Interviewer: The target is a DUF2642 domain-containing protein from Bacteroidota: MDSRITLQVDTSFLEILESCLQQEAKVHLLIDENGLVRMEGLIDGIYKDASGTYIELKEGRRVVISTIVAVNGIFRPEYGEC

The starting binder is an antibody Fv: VH: QVQLKESGPGLVAPSQSLSITCTVSGFSLTLYIVNWVRQPPGKGLEWLGMIYLDGNTNYNSALKSRLSISKDNSKSQVFLKMNSLHTDDTARYYCARYENWGLAYWGQGTTLTVSS VL: DIQMTQSPASLSASVGETVTITCRASGNIDGMLAWYQQKQGKSPQLLVYYTDLLADGVPSRFSGSGSGTQYSLKINSLQPEDFGSYYCQHAFSSPLTFGGGTKLEIK

Folding the sequences together gives this model.
């Protein structure tokens, strides 16, 4: 059984995304939108509303963090199970 | 500026141990995975292992009984240790930062020669 | 463990030609494949990640493609600086194995 490159229990996508925002570093995402979609860009901001926490990319695209499967090549913990 | 630089002993006798340090700058070891890769003279690239944000590690299956990767986040250093060296371990050793399903930033590498 | 079989092991071509290098994975890697260029005496440099995304500064004459277990790097209109060695690597799961390499030489 192969093990994916996954987040550990002590680290969250939010910490990685906040670092990318602060450093103005391009972020690479896998998003679950009726199948996996690749997306990349610079983060304009990270916000929270009644539906949850989301990021906005500089071109205006909004991404809800709960739909993100992987950030910068690192998967959510649940993707480490096969 | 993302930079990685390896430093090691250069020449080591067989049966001894290798210790190489990768010093990084321009990024935090708490946010990025670092990989070790080696290349014997005239040969291809061989993945050795990696250390995760939280210090967990994965190793090359054939070498894992002899390898240890650790880090000191506060010193921005990643360490590679290999025991029971033999001449086949002669290679250039690299550290590289993982991101986006690839190794985007590489150090210049440091050469290890294992010779009696 | 997933093994990467890279072909050809060596390739001769002239400036201006188009060449293709291939990698086959022993199991599905879901597009998580990178390509590296290594010039003699230098560190490897990332060219392509996640199948077809070009690393920063890589000329558009490089392109990646593939899916599942089969992947290719295409170099259009070879330039003198493109000669050297090329490696693929998957990042689907640990270990992150490399292909055996392709040495691209001037004909």
């Amino acid at each position: 059984m192969d093990s994916r490159i996954t987040l550990q229990v002590d680290t969250s996508f939010l910490e990685i995304l906040e670092s990318c925002l602060q450093q103005e570093a391009k972020v690479h995402l896998l998003i679950d939108e009726n199948g996996l979609v690749r997306m990349e860009g610079l983060i304009d901001g990270i916000y929270k509303d009644a539906s949850g926490t989301y990021i906005e990319l500089k071109e205006g695209r909004r991404v809800v963090i709960s739909t993100i499967v992987a950030v910068n090549g690192i998967f959510r913990p649940e993707y480490g199970e096969c | 500026q993302v930079q990685l630089k390896e430093s090691g002993p250069g020449l080591v006798a067989p049966s001894q141990s290798l210790s190489i340090t990768c010093t990084v700058s321009g990024f935090s070891l708490t946010l990025y995975i670092v990989n070790w890769v080696r290349q014997p003279p005239g040969k291809g690239l061989e993945w050795l292992g990696m250390i995760y944000l939280d210090g967990n590690t994965n190793y090359n299956s054939a070498l894992k009984s002899r390898l240890s990767i650790s880090k000191d986040n506060s010193k921005s250093q990643v360490f590679l240790k290999m025991n029971s060296l033999h001449t086949d371990d002669t290679a250039r050793y690299y550290c590289a930062r993982y991101e986006n399903w690839g190794l985007a930033y590489w150090g210049q590498g440091t050469t290890l020669t294992v010779s009696s | 463990d997933i093994q990467m079989t890279q072909s050809p092991a060596s390739l001769s071509a002239s400036v201006g030609e188009t060449v293709t290098i291939t990698c086959r994975a022993s199991g599905n890697i879901d597009g998580m494949l990178a390509w590296y260029q290594q010039k003699q005496g230098k560190s490897p440099q990332l060219l392509v990640y996640y199948t077809d995304l070009l690393a920063d500064g890589v000329p558009s004459r490089f392109s990646g493609s593939g899916s599942g277990t089969q992947y290719s790097l295409k170099i259009n209109s070879l330039q003198p600086e493109d000669f050297g060695s090329y490696y693929c690597q998957h990042a689907f799961s640990s270990p992150l194995t490399f292909g055996g390499g392709t040495k691209l030489e001037i004909k």

Where do they meet?

Designer: Heavy-chain residues cover target Ile5, Gln8, the helix bearing Ile16 and Ser19, and the Asn72 to Phe75 loop. The light chain reaches target Arg4 and Arg38, and both chains meet target His28. Numbering is sequential along each chain, not by an antibody scheme. All structures and binding outcomes here are computed, not measured.

Interviewer: What consequence does light Tyr50 to Leu have for binding?

Designer: Predicted binding becomes weaker. The tyrosine, in CDR-L2, lies against target Leu30 and Arg38, with a backbone hydrogen bond to the latter. Leucine only grazes that arginine, suggesting this patch needs the ring's reach. Tyrosine stays.

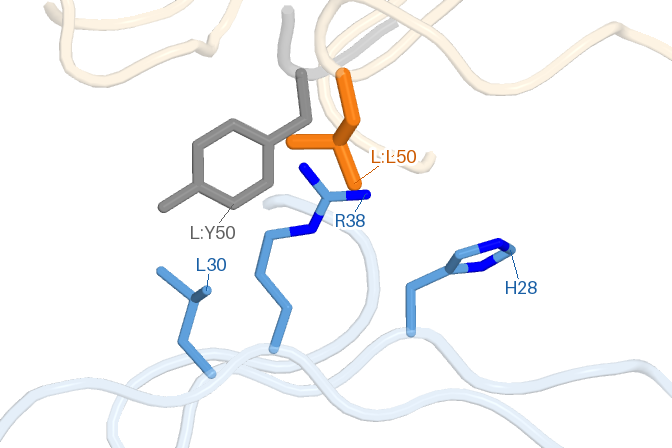
Light Tyr50 to Leu, with the old side chain gray, the new one orange, and target His28, Leu30 and Arg38 blue. In every panel, a dashed line is a polar contact in that particular model; the description keeps to bonds found in a majority of the models.

Interviewer: Does the heavy Tyr32 to Phe mutant bind less well than the incumbent, our best design so far?

Designer: No, it is predicted to bind about as well, so the incumbent stands. Neither ring holds a consistent target contact from this CDR-H1 position, and heavy Leu53 loses touch with target Thr11 at no evident cost.

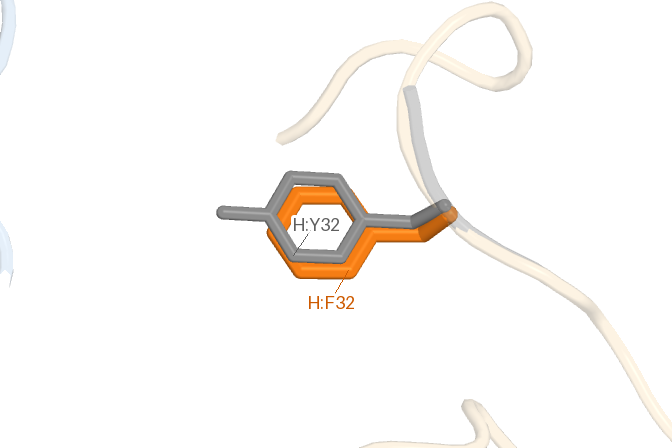
Heavy Tyr32 to Phe, with no target residue near enough to draw.

Interviewer: What's the likely effect of light Met32 to Arg with light Phe92 to Asp?

Designer: Likely no real change, and neither is kept. The arginine preserves contact with target Phe75 but brings positive charge near target Arg4. That residue also loses the phenylalanine's packing and its salt bridge with light Asp30. The contacts don't explain why this is tolerated.

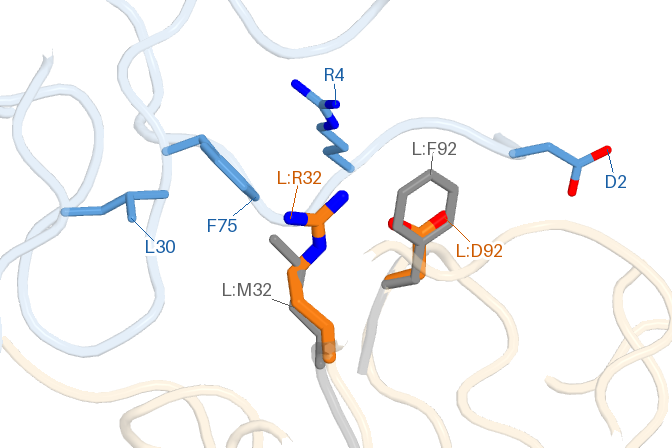
Light Met32 to Arg and Phe92 to Asp, with target Arg4 and Phe75.

Interviewer: What does heavy Asp54 to Asn do to binding?

Designer: Predicted binding becomes stronger, and this mutant becomes the incumbent. The CDR-H2 residue still rests against target Gln8 and adds a hydrogen bond to the backbone of target Val9, plausibly because an amide can donate one where a carboxylate cannot. Heavy Tyr52 also gains contact with target Gln8, and heavy Leu31 with target Glu15.

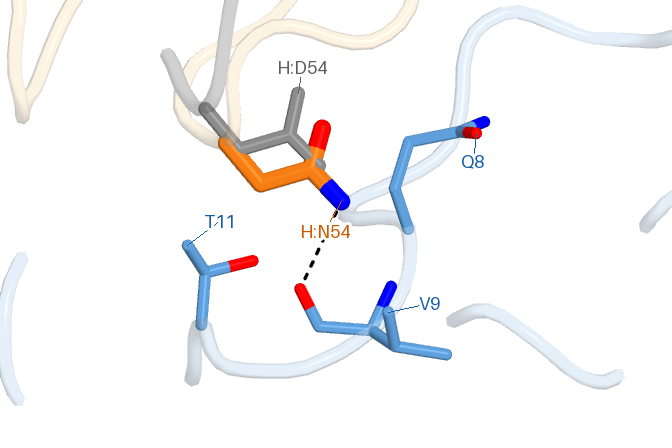
Heavy Asp54 to Asn, with target Gln8, Val9 and Thr11.

Interviewer: Does a mutant with heavy Asn100 to Asp and heavy Trp101 to Phe bind less well?

Designer: No, it is predicted to bind better, and both CDR-H3 mutations carry forward. Aspartate keeps the hydrogen bond to target His28 and the backbone pairing with target Asn72. The smaller ring keeps target Gly73 and Phe75 but leaves Leu30 and Ala70. Elsewhere, light Tyr49 gains a hydrogen bond to target Glu40, and target Arg4 trades its light Asp30 salt bridge for a backbone hydrogen bond with light Phe92. The interface may settle differently, but neither mutation can take the credit alone.

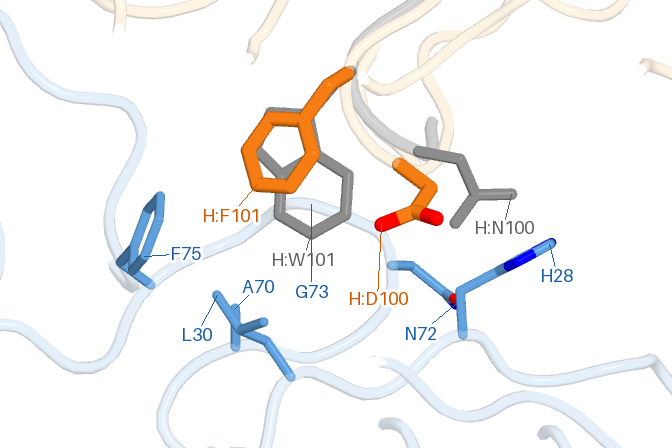
Heavy Asn100 to Asp and Trp101 to Phe, with target His28, Asn72, Gly73 and Phe75.

Interviewer: What should we expect from heavy Glu99 to Arg with light Phe92 to Ser?

Designer: A large predicted loss, so both are dropped. Glutamate hydrogen-bonds to target His28, whereas arginine turns to target Asn72 and the backbone of target Lys26, which loses its salt bridge with light Asp56. Serine gives up most contact with target Arg4. This pair alone cannot tell us which matters.

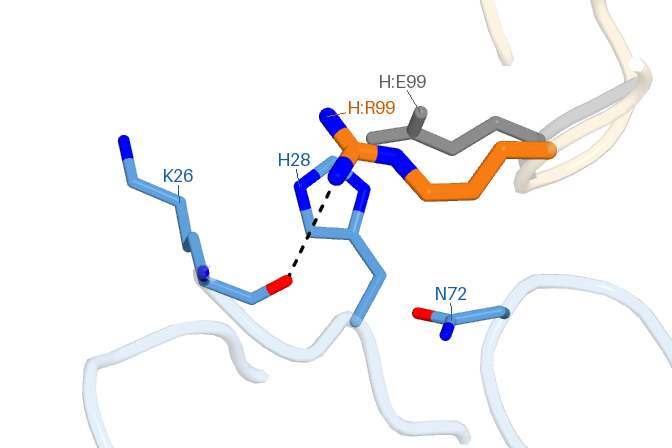
Heavy Glu99 to Arg, with target Lys26, His28 and Asn72.

Interviewer: What consequence does light Phe92 to Ser have alone?

Designer: Essentially none in the prediction, and it isn't kept. CDR-L3 loosens around target Ser3 and Arg4, while the light Asp30 salt bridge returns, perhaps compensating. That points to heavy Arg99 in the previous loss, possibly because it abandons target His28 and puts positive charge near target Lys26.

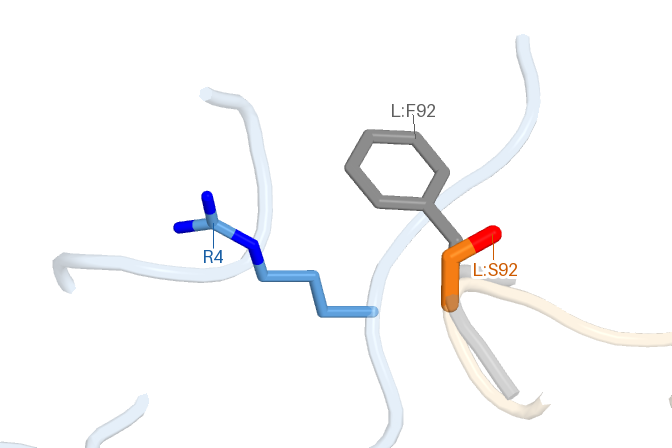
Light Phe92 to Ser, with target Arg4.

Interviewer: Does the heavy Leu31 to Thr mutant bind less well than the incumbent?

Designer: No, its modelled binding is better, and it takes over. Leucine leans on target Ser19 in the helix. Threonine touches both that serine and target Ile16, and hydrogen-bonds to the serine. Its methyl and hydroxyl seem to suit this partly greasy, partly polar surface.

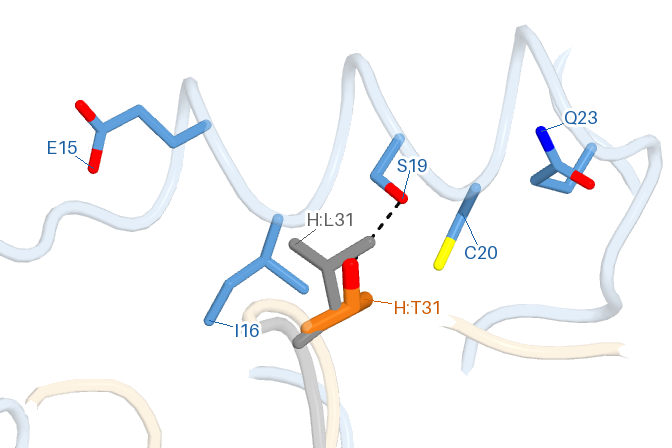
Heavy Leu31 to Thr, with target Glu15, Ile16 and Ser19.

Interviewer: What's the likely effect of heavy Thr31 to Ile with heavy Tyr32 to Leu?

Designer: A large loss is expected, so the incumbent stays. Isoleucine branches like threonine but has no hydroxyl, and loses both the bond to target Ser19 and contact with target Ile16. Leucine loses the tyrosine's glancing contacts around target Cys20 and Lys26. Either mutation could contribute.

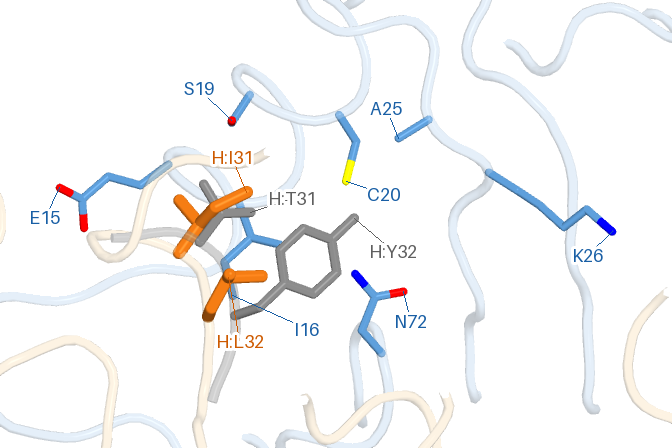
Heavy Thr31 to Ile and Tyr32 to Leu, with target Ile16, Ser19, Cys20 and Lys26.

Interviewer: How does binding respond to heavy Tyr52 to Met with light Ala91 to Met?

Designer: It becomes far weaker in the prediction, and neither is kept. Heavy Met52 retains target Ile5 but loses Gln8, and nearby heavy Asn54 loses its bond to target Val9. Light-chain links to target Glu40 and Lys26 also go. Light residue 91 only brushes target Ile5 either way, though its added bulk might disturb the loops, so blame remains unassigned.

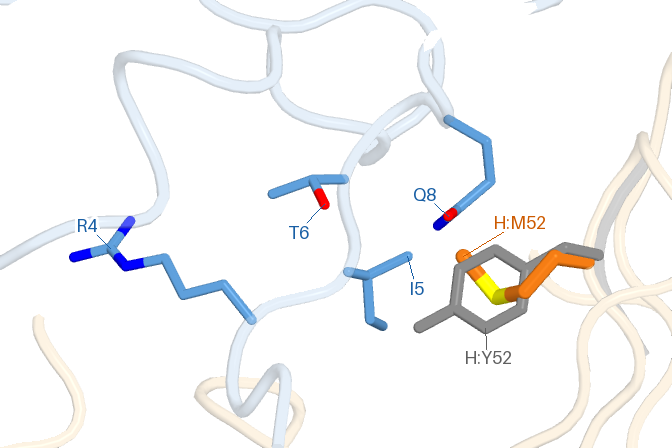
Heavy Tyr52 to Met, with target Ile5 and Gln8.

Interviewer: Does the heavy Tyr52 to Trp mutant bind less well?

Designer: Yes, far less well by prediction, so tyrosine stays. Tryptophan keeps target Ile5 and Gln8 and even adds Thr6, so the contacts don't explain the loss. Tyrosine's particular shape or hydroxyl may matter more than coverage.

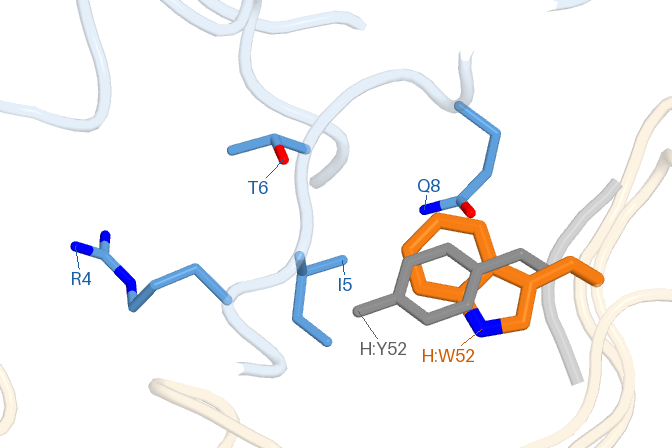
Heavy Tyr52 to Trp, with target Ile5, Thr6 and Gln8.

Interviewer: What's the likely effect of light Phe92 to Lys?

Designer: Likely no real change, and the incumbent holds. Packing and a backbone hydrogen bond with target Arg4 give way to neighbouring positive charges. Perhaps these flexible side chains are exposed enough for water to soften the repulsion.

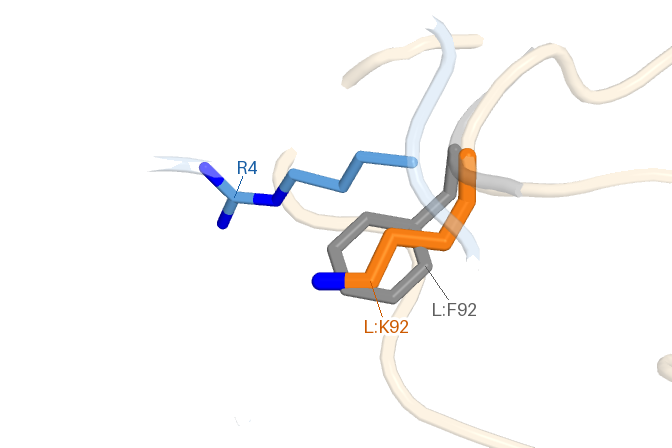
Light Phe92 to Lys, with target Arg4.

Interviewer: What follows from heavy Asn56 to Arg with light Ser93 to Asn?

Designer: Computed binding becomes weaker, and both are discarded. Arginine keeps the packing and hydrogen bond with target Gln8, while light Asn93 only skims target Arg4, where serine sat closely. That loosening might matter, but so might arginine's bulk and charge.

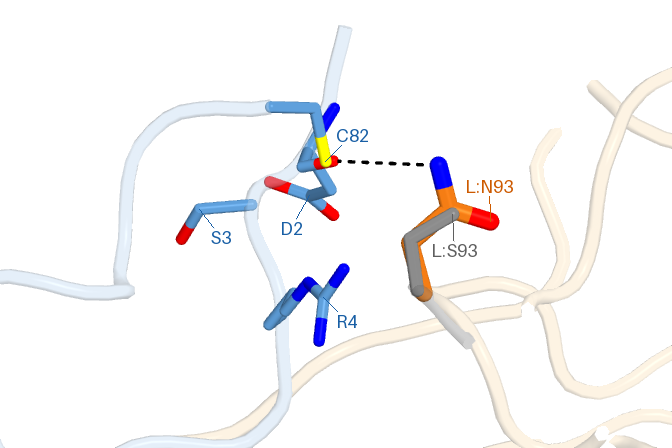
Light Ser93 to Asn, with target Asp2, Ser3 and Arg4.

Interviewer: Does the light Ser94 to Gly mutant bind less well?

Designer: No, about as well in the model, and serine stays. Its backbone hydrogen bond with target Ser3 disappears with glycine, and heavy Asn56 packs less against target Gln8, suggesting neither contact is decisive.

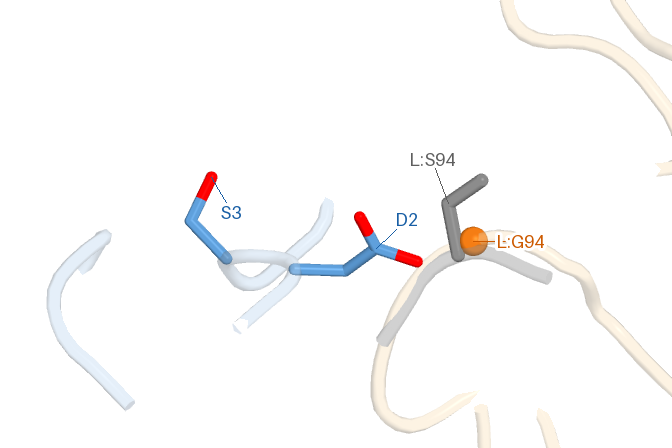
Light Ser94 to Gly, with target Asp2 and Ser3.

Interviewer: What should we expect from light Phe92 to Glu?

Designer: No real change is predicted, so it isn't adopted. Glutamate replaces the packing and backbone bond at target Arg4 with a salt bridge, and light Asp30 regains its own. Pairing charges here may only repay the cost of shedding water and losing the ring.

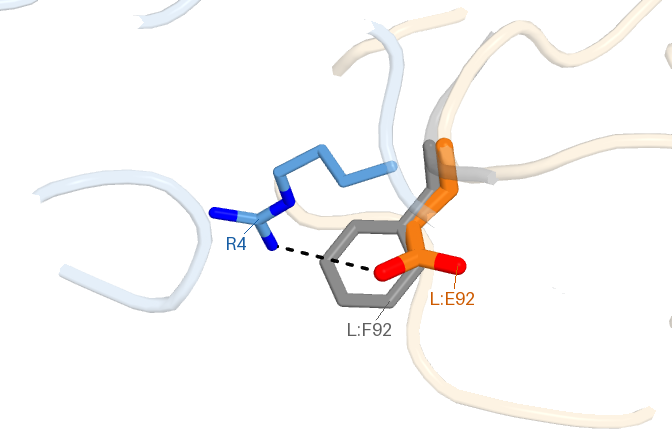
Light Phe92 to Glu, with target Arg4.

Interviewer: What consequence does heavy Phe101 to Met have?

Designer: Predicted binding is about unchanged, and phenylalanine stays. Methionine covers the same target Gly73 and Phe75, suggesting that hydrophobic contact suffices without a ring.

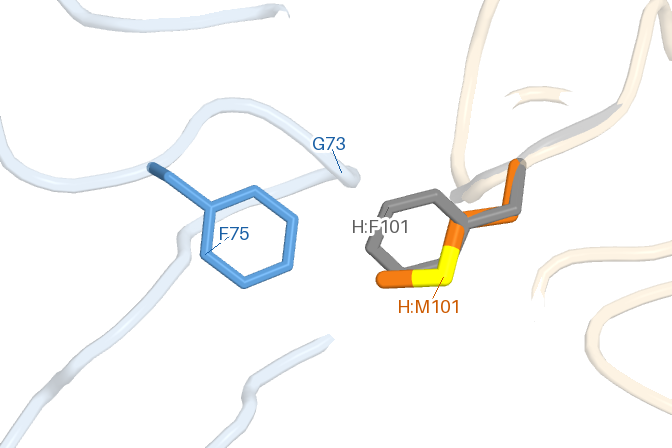
Heavy Phe101 to Met, with target Gly73 and Phe75.

Interviewer: Which design comes out best overall?

Designer: The one combining heavy Leu31 to Thr, Asp54 to Asn, Asn100 to Asp and Trp101 to Phe with the original light chain. It is predicted to bind far better than the start, with a confidently modelled interface.

Its sequence is: VH: QVQLKESGPGLVAPSQSLSITCTVSGFSLTTYIVNWVRQPPGKGLEWLGMIYLNGNTNYNSALKSRLSISKDNSKSQVFLKMNSLHTDDTARYYCARYEDFGLAYWGQGTTLTVSS VL: DIQMTQSPASLSASVGETVTITCRASGNIDGMLAWYQQKQGKSPQLLVYYTDLLADGVPSRFSGSGSGTQYSLKINSLQPEDFGSYYCQHAFSSPLTFGGGTKLEIK

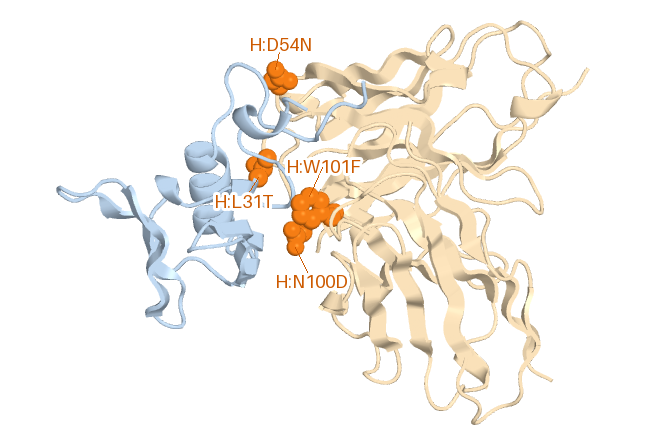
The final complex, with the target pale blue, the binder pale orange and the side chains that differ from the start as orange spheres.

Interviewer: What does this target want from a binder?

Designer: The predictions favor compact hydrogen-bonding side chains: threonine at heavy 31 for target Ser19, and asparagine at heavy 54 for the backbone of target Val9. They favor tyrosine at heavy 52, against target Ile5 and Gln8, and at light 50, against target Leu30 and Arg38. In CDR-H3, they favor heavy Glu99 and Asp100 beside target His28, together with phenylalanine or methionine at heavy 101.

Light 92 accepts varied chemistry, and even a salt bridge there brings no predicted gain. The changes to avoid are leucine at light 50, tryptophan at heavy 52 and probably arginine at heavy 99. Isoleucine at heavy 31, methionine at heavy 52 and arginine at heavy 56 are suspect too, though each is seen only alongside another mutation.